User: What surface does the binder cover on this target, a VTC domain-containing protein from Candidatus Roizmanbacteria? The starting design is an 82-residue minibinder.

Target: MKTEYKYFIPRAISSFILANLKNFIISDPYSGEGGSYRVSSVYLETLNMTSYLDKLNGLSKRLKLRVRWYPSGTHLFNTLELKYKIYDKLVKKRFPVDTNTLKKILLNDHEQTGKDCSDGIQKFILLKKANAMYPFIRIDYIRRAYVGKVDKNVRITFDQDIRCCRYVDFQSLPTIPSLPSRSVIMEIKSHGYFPTWLTYIIKKYGLQRAAISKYVSSVQRLAYNSSLLIK

Starting binder: HEGKEIKKLKRIAKEVEKYVKENKEELKKSKDKNLPIIGELILEIAKEEYAEAKAEGDEDKGKDYAKEVSELLENLKKDLKE

Computed backbone of the complex, before any changes:
């Protein structure tokens, strides 16, 4: 059984939740010693906004391509990520990628499609080319990641300070808040039943599941912000 | 010893591999430019699901995976003919 729940909560509530969970969770071992780290992602899109519209409408044959890296010096690797619904099967793949190859993909320089790239990188590039996808928006946020101390099948993340921009280049940092600045997206992933300490906290704070997407929220925010600027 | 359903999944995985290899050039020429990549991903699914069911000795998973992979292959064949 695989479960993935999202919650949209005030930052103060996330702090209370973490305080209540301190004896049941530990920092994710791959996150480094700092407890929090920046996650940088570039989402690819078509000129017809196919990935956005498919997500919004819940359509089959969804394809999402994303590039991700970690500027804060974590133990986490850069990844090329694909999410592809093939007929009735959802495929999720993450492929490790070095920084130079990642930058070339963001520049649409695909000379790396030869035999020197892993099969996963080649598949990512071929899907990008087949769908004429380009780097569209960048979304950065600060993540805190935890795993259950005993219940290691449970992973909890808190994502805050979610900011976005139209992608320009690798160095341009996003400044536009995708969501209210004091909000947090809490996500729980489990490969089994929730332990009692987790169900207790959900009940205690009256947490309600949210169908929230950083990508959809960011696109909508950028459209609104652009309208205000154009006046 | 592999059970009946896991043996069936193995056979279907081999059918996927044969189909993708034998139709490699026709998949590349399809008007759906994703189709060759879809073929490769279906083959990966077939191999991964067989390996999982075999390692666990799980005949119920073997049965479910055999049905899933068969349906993926039939959809691929249908799309290639279009």
């Amino acid at each position: 059984m695989k479960t993935e729940y999202k919650y949209f909560i005030p930052r103060a509530i996330s702090s209370f939740i973490l305080a209540n969970l301190k004896n049941f969770i530990i920092s994710d071992p791959y996150s480094g010693e700092g407890g929090s780290y920046r996650v940088s992602s570039v989402y690819l899109e078509t000129l017809n906004m196919t990935s956005y519209l498919d997500k919004l409408n819940g359509l089959s044959k969804r394809l999402k391509l994303r590039v991700r890296w970690y500027p804060s010096g974590t133990h986490l690797f850069n990844t090329l990520e694909l999410k592809y619904k093939i007929y009735d099967k959802l495929v999720k793949k993450r492929f490790p990628v070095d920084t130079n190859t990642l930058k070339k993909i963001l520049l649409n320089d695909h000379e790396q499609t030869g035999k020197d790239c892993s099969d996963g990188i080649q598949k990512f590039i071929l899907l990008k080319k087949a769908n004429a996808m380009y780097p569209f928006i960048r979304i950065d946020y600060i993540r805190r990641a935890y795993v259950g101390k005993v219940d290691k099948n449970v992973r909890i993340t808190f994502d805050q300070d979610i900011r976005c921009c139209r992608y320009v280049d690798f160095q341009s940092l996003p400044t536009i808040p995708s969501l209210p600045s004091r909000s947090v997206i809490m996500e729980i992933k489990s490969h089994g039943y929730f332990p009692t300490w987790l169900t207790y906290i959900i009940k205690k704070y009256g947490l309600q599941r949210a169908a929230i997407s950083k990508y959809v929220s960011s696109v909508q925010r950028l459209a609104y912000n652009s309208s205000l600027l154009i006046k | 010893h592999e059970g009946k359903e896991i043996k069936k999944l193995k056979r279907i995985a081999k059918e996927v591999e044969k189909y993708v290899k034998e139709n490699k050039e026709e998949l590349k020429k399809s008007k759906d430019k994703n189709l060759p990549i879809i073929g490769e991903l279906i083959l990966e699914i077939a191999k991964e699901e067989y390996a999982e069911a075999k390692a666990e000795g799980d005949e119920d998973k073997g049965k479910d995976y055999a049905k899933e992979v068969s349906e993926l292959l039939e959809n691929l064949k249908k799309d290639l003919k279009e």

Advisor: It covers a stretch of strands and the neighbouring helical surface. The target offers hydrophobic side chains at Y84, I86, V91, L126 and L127, with Y87 in a loop and positive charges at K89, K93 and K123. The binder meets them mainly with its second and third helices. All structures and outcomes here are computed, and none has experimental support.

User: Would an I37Q candidate bind better or worse than the starting design, the current parent?

Advisor: Far worse, by prediction. Binder I37, in the second helix, rests against target L126 and L127. Glutamine keeps only L127, and although some contacts form elsewhere, binder L72 also loses target K89. A polar amide is probably a poor partner for this leucine patch.

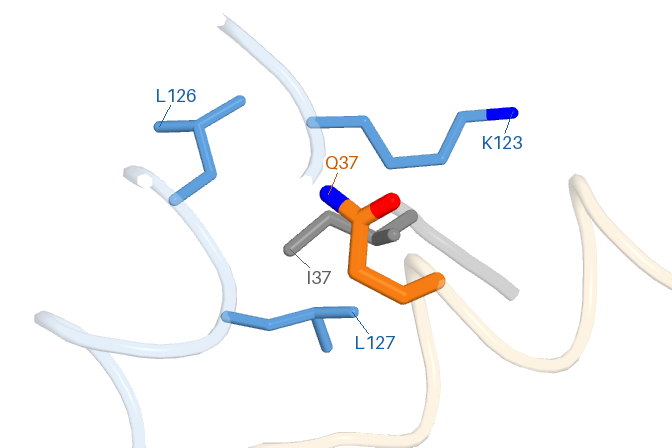
Binder edit I37Q beside target K123, L126 and L127, with the old side chain gray, the new one orange and target residues blue. These views use one predicted model apiece and draw its polar contacts as dashes; some don't hold up in repeat predictions, and the text doesn't count them.

User: Do E44I and D79R together weaken or strengthen the grip?

Advisor: They are predicted to weaken it greatly. In the parent, binder E44 forms salt bridges with target K93 and K123, while D79 in the third helix hydrogen-bonds to target Y87 and lies against it. The candidate has no reliable placement. Removing an acid and adding a base near a lysine-rich surface may be the trouble, but the two effects cannot be separated.

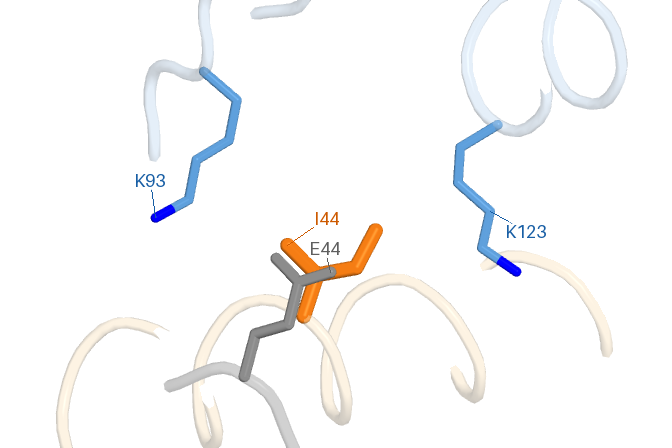
Binder edit E44I with target K93 and K123.

User: Estimate whether L41I improves, impairs or maintains binding.

Advisor: It likely impairs it. Binder L41 in the second helix touches target I86, and isoleucine keeps that contact while adding V91, so the contacts do not explain the loss. Isoleucine branches closer to the backbone, which may suit this helical position less well.

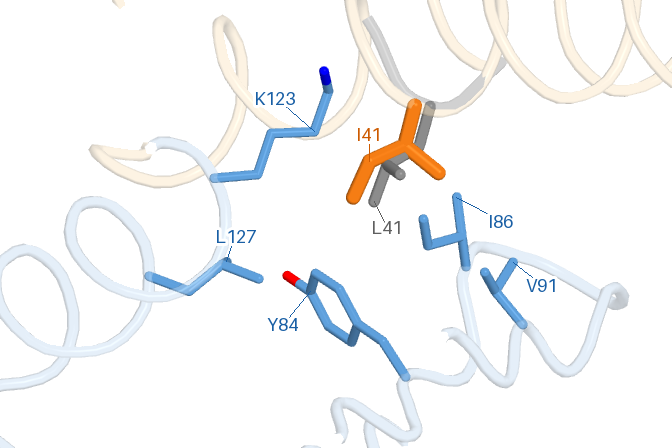
Binder edit L41I among target Y84, I86, V91, K123 and L127.

User: What is the call on E49R: keep, cut or indifferent?

Advisor: Cut, since predicted binding worsens. Binder E49 in the second helix pairs with target K89. Arginine puts a positive charge beside that lysine, and binder I45 loses its contact with K89 too. Turning attraction into repulsion is the likely cost.

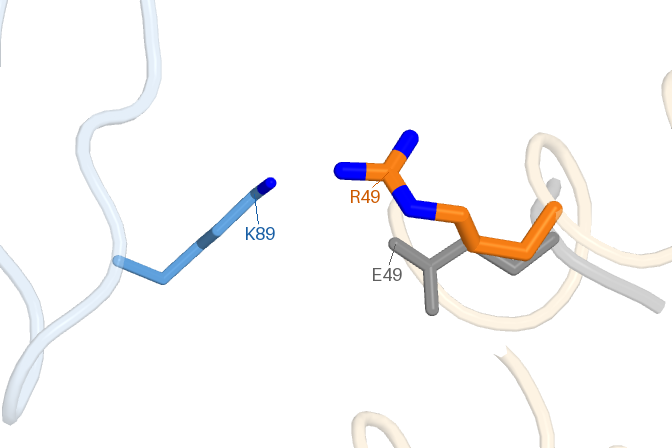
Binder edit E49R next to target K89.

User: How does I45V compare with the parent in affinity?

Advisor: It outperforms the parent in the model, and the edit carries forward. Binder I45 in the second helix lies against target K89 and V91, whereas the shorter valine keeps only K89. Why less contact should help is unclear, though a smaller side chain might let the helix settle more comfortably.

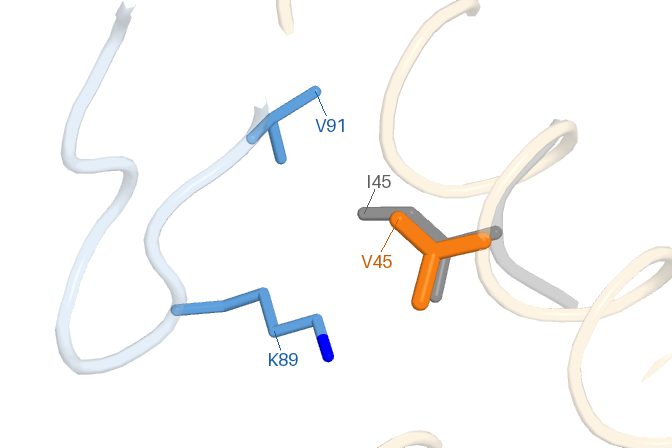
Binder edit I45V with target K89 and V91.

User: Classify the combined effect of I42V, E44R and E68R: enhancing, neutral or detrimental?

Advisor: Strongly detrimental, as computed. In the parent, binder I42 touches target I86, E44 pairs with K93 and K123, and E68 in the third helix pairs with K89. The model cannot settle on a bound arrangement for the candidate. Charge reversals facing lysines are plausible culprits, although the shortened side chain at 42 could contribute.

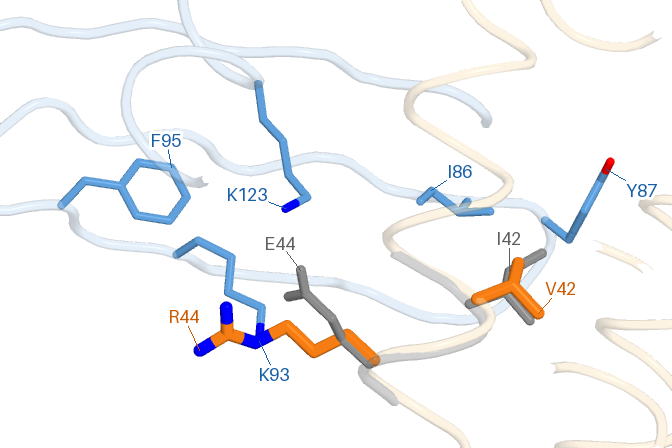
Binder edits E44R and I42V laid onto the parent's pose, with target I86, Y87, K93, F95 and K123.

User: Would N34Y bind better or worse than the parent?

Advisor: The prediction is much worse. Binder N34 in the second helix hydrogen-bonds to target N131, while tyrosine only grazes L63 and N131. Some new contacts appear nearby, but binder I37 loses target L126, E40 loses K123 and I42 loses I86. The ring seems to give up a polar match and disturb the packing along the helix.

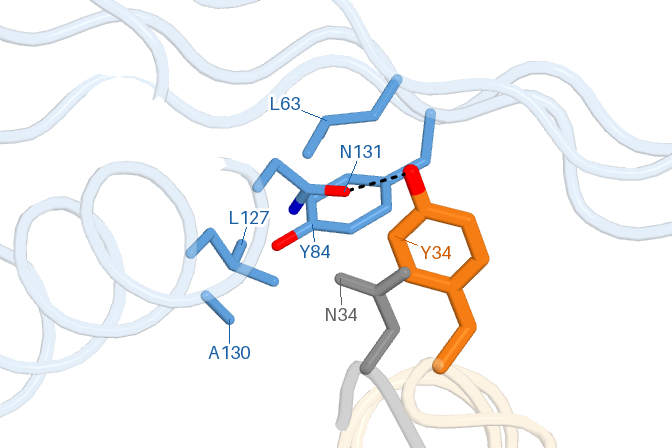
Binder edit N34Y near target L63, Y84, L127, A130 and N131.

User: Does pairing N34W with E68H tighten or loosen the hold?

Advisor: It is expected to loosen it sharply. These edits replace the binder's hydrogen-bond partner for target N131 and an acid that pairs with target K89, and the resulting placement is uncertain. The outcome agrees with the idea that a large ring fits poorly at 34, but E68H may share the blame.

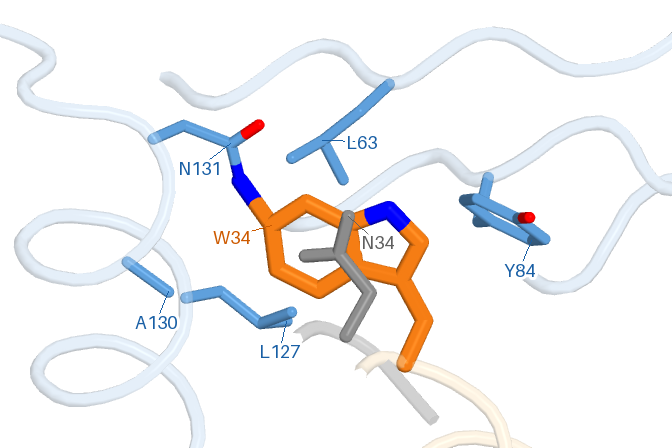
Binder edit N34W near target L63, Y84, L127, A130 and N131.

User: What is the estimate for K33F, I37W and E68D together?

Advisor: They likely impair binding severely. In the parent, binder K33 sits in a loop against target A130, I37 covers L126 and L127, and E68 reaches K89. No trustworthy complex emerges for the candidate. The aromatic rings may crowd the target's helical surface, and the shorter acid may fall short of its lysine, but no single cause is isolated.

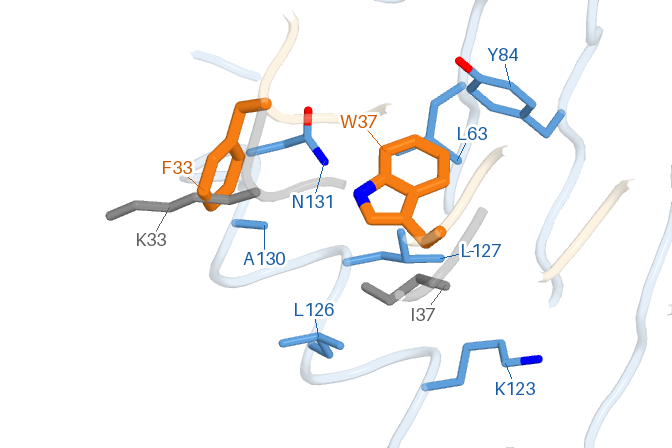
Binder edits I37W and K33F with target residues including L126, L127, A130 and N131.

User: Keep or cut L41K with E49K?

Advisor: Cut, because modelled binding drops steeply. Binder L41 in this parent touches target I86 and K93, and E49 pairs with K89. With lysine at both positions, the binder finds no convincing seat. Both edits bring positive charge toward target lysines and one also removes a hydrophobic side chain, so either could hurt.

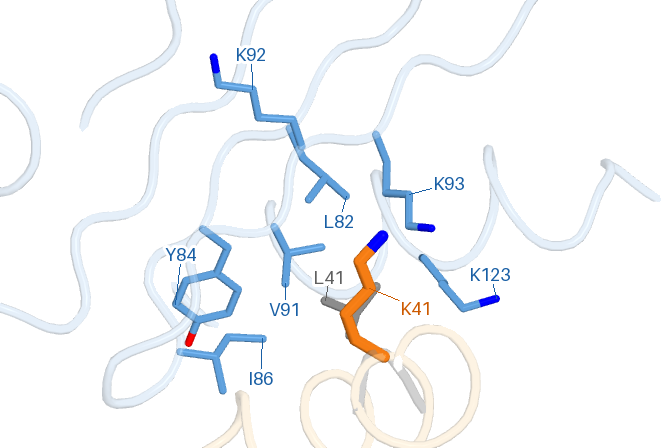
Binder edit L41K laid onto the parent's pose, with target residues including I86, V91, K93 and K123.

User: How does a candidate with E48W, E68D and L72R measure up?

Advisor: Its predicted affinity falls far short of the parent's. Binder E48 in the second helix forms a salt bridge with target K93. In the third helix, E68 pairs with K89, and L72 lies against Y87 and K89. The candidate's position is too uncertain to read contacts from. Losing an acid and placing arginine by a lysine could both matter, though their shares are unknown.

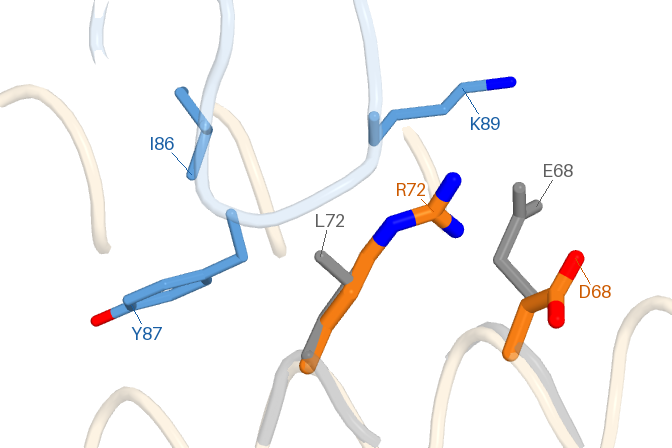
Binder edits L72R and E68D laid onto the parent's pose, with target I86, Y87 and K89.

User: Is N75M enhancing, neutral or detrimental?

Advisor: Detrimental, according to the prediction. Binder N75 in the third helix touches target Y87 and shares a backbone hydrogen bond with it. Methionine loses that bond and spreads across I86, Y87 and K89. The binder shifts, gaining contacts through D32 and N34, while I38, L41 and I42 all lose target I86. The long side chain may gain its contacts at the second helix's expense.

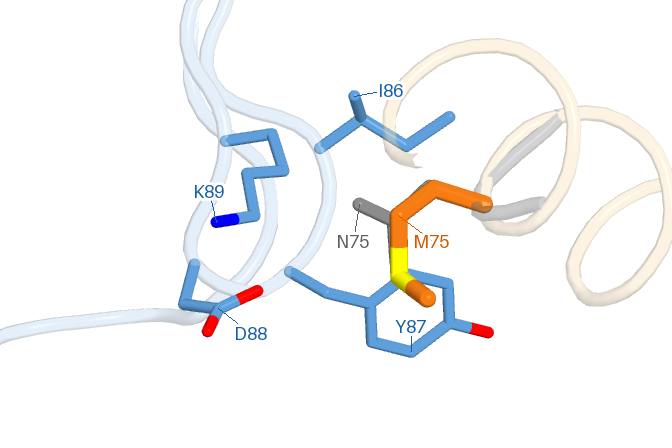
Binder edit N75M with target I86, Y87, D88 and K89, the old binder laid onto the new pose.

User: Would N75A with D79A bind better or worse than the parent?

Advisor: Better, in the model, so both edits carry forward. Binder N75 and D79 both engage target Y87 in the parent. Now A75 touches I86, and A79 sits against I86 and Y87 with a backbone hydrogen bond to Y87. The binder shifts, with D32 hydrogen-bonding to target Y84 and N34 meeting Y84 and L127.

Binder I38, L41 and I42 lose I86 here too, so that loss alone cannot explain the methionine result. Small side chains may let the third helix nestle closer to the target, although neither alanine can be credited alone.

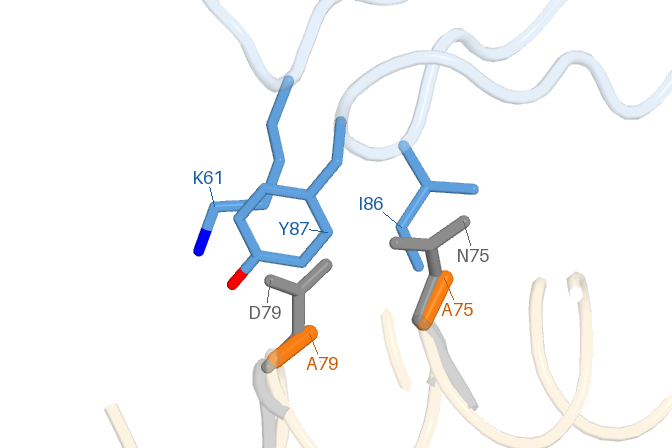
Binder edits D79A and N75A with target K61, I86 and Y87, the old binder laid onto the new pose.

User: Do E40L, E44D and V45I together weaken or strengthen the grip?

Advisor: They strengthen the predicted grip, and this candidate becomes the parent. All three lie in the binder's second helix. L40 gives up glutamate's salt bridge with target K123 but still rests against that lysine. D44 keeps its bridge to K123, loses K93 and sits near the like-charged target D119. The restored I45 meets target V91 and K93, which valine only brushes in the shifted pose.

Better hydrophobic packing may outweigh the lost charge pairs, but no edit is isolated. The best size at 45 may depend on how the binder sits.

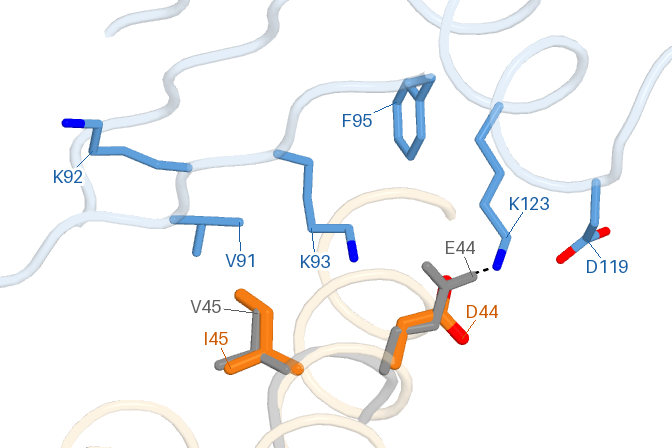
Binder edits E44D and V45I with target residues including V91, K93, D119 and K123.

User: Does E68D alone improve, impair or maintain binding?

Advisor: It likely maintains it, and the parent stays. Binder E68 now pairs with target K2, and the shorter aspartate makes no lasting contact, so that bridge seems dispensable. This does not clear E68D in the earlier combinations, where the parent's E68 faces K89.

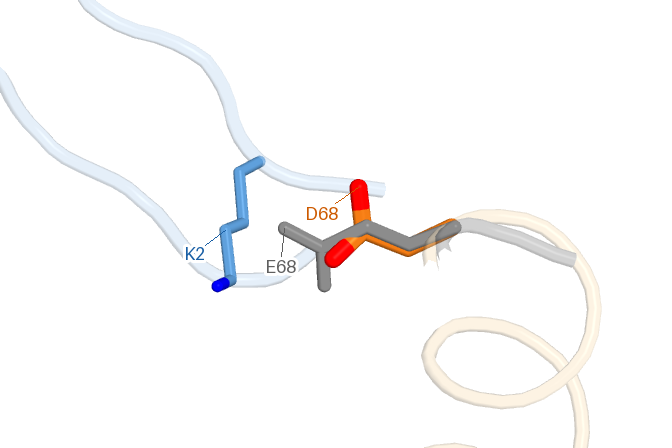
Binder edit E68D with target K2.

User: Which design is best overall?

Advisor: The one carrying E40L, E44D, N75A and D79A, with position 45 back at isoleucine. It is predicted to bind far better than the start, with a confidently modelled interface.

Final binder: HEGKEIKKLKRIAKEVEKYVKENKEELKKSKDKNLPIIGLLILDIAKEEYAEAKAEGDEDKGKDYAKEVSELLEALKKALKE

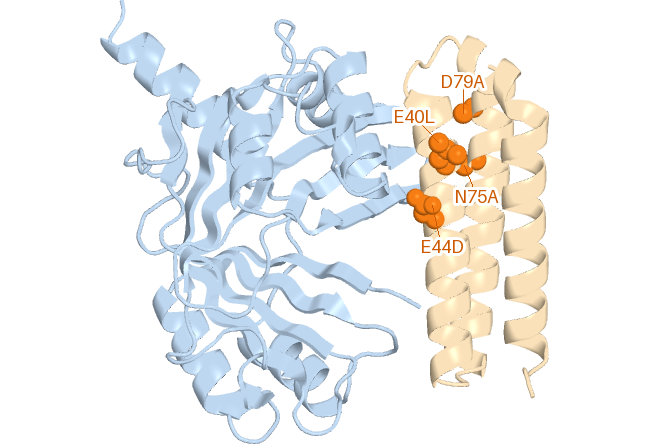
The whole final complex, with the target pale blue, the binder pale orange and side chains that differ from the start as orange spheres.

User: What does this target want from a binder?

Advisor: The predictions favor aliphatic side chains along the binder's second helix: I37 on target L126 and L127, I38 on Y84, L41 on L82 and K123, and I42 and I45 on V91. Binder N34 supplies a compact polar partner for target N131. In the third helix, alanines at 75 and 79, favored as a pair, fit against target I86 and Y87.

Acids suit the target's lysines, with binder D44 facing K123, E48 facing K93, E71 facing K89 and E82 facing K61, though not every salt bridge is needed. The predictions argue against positive charges facing those lysines, large rings at 34, glutamine at 37, isoleucine at 41 and methionine at 75.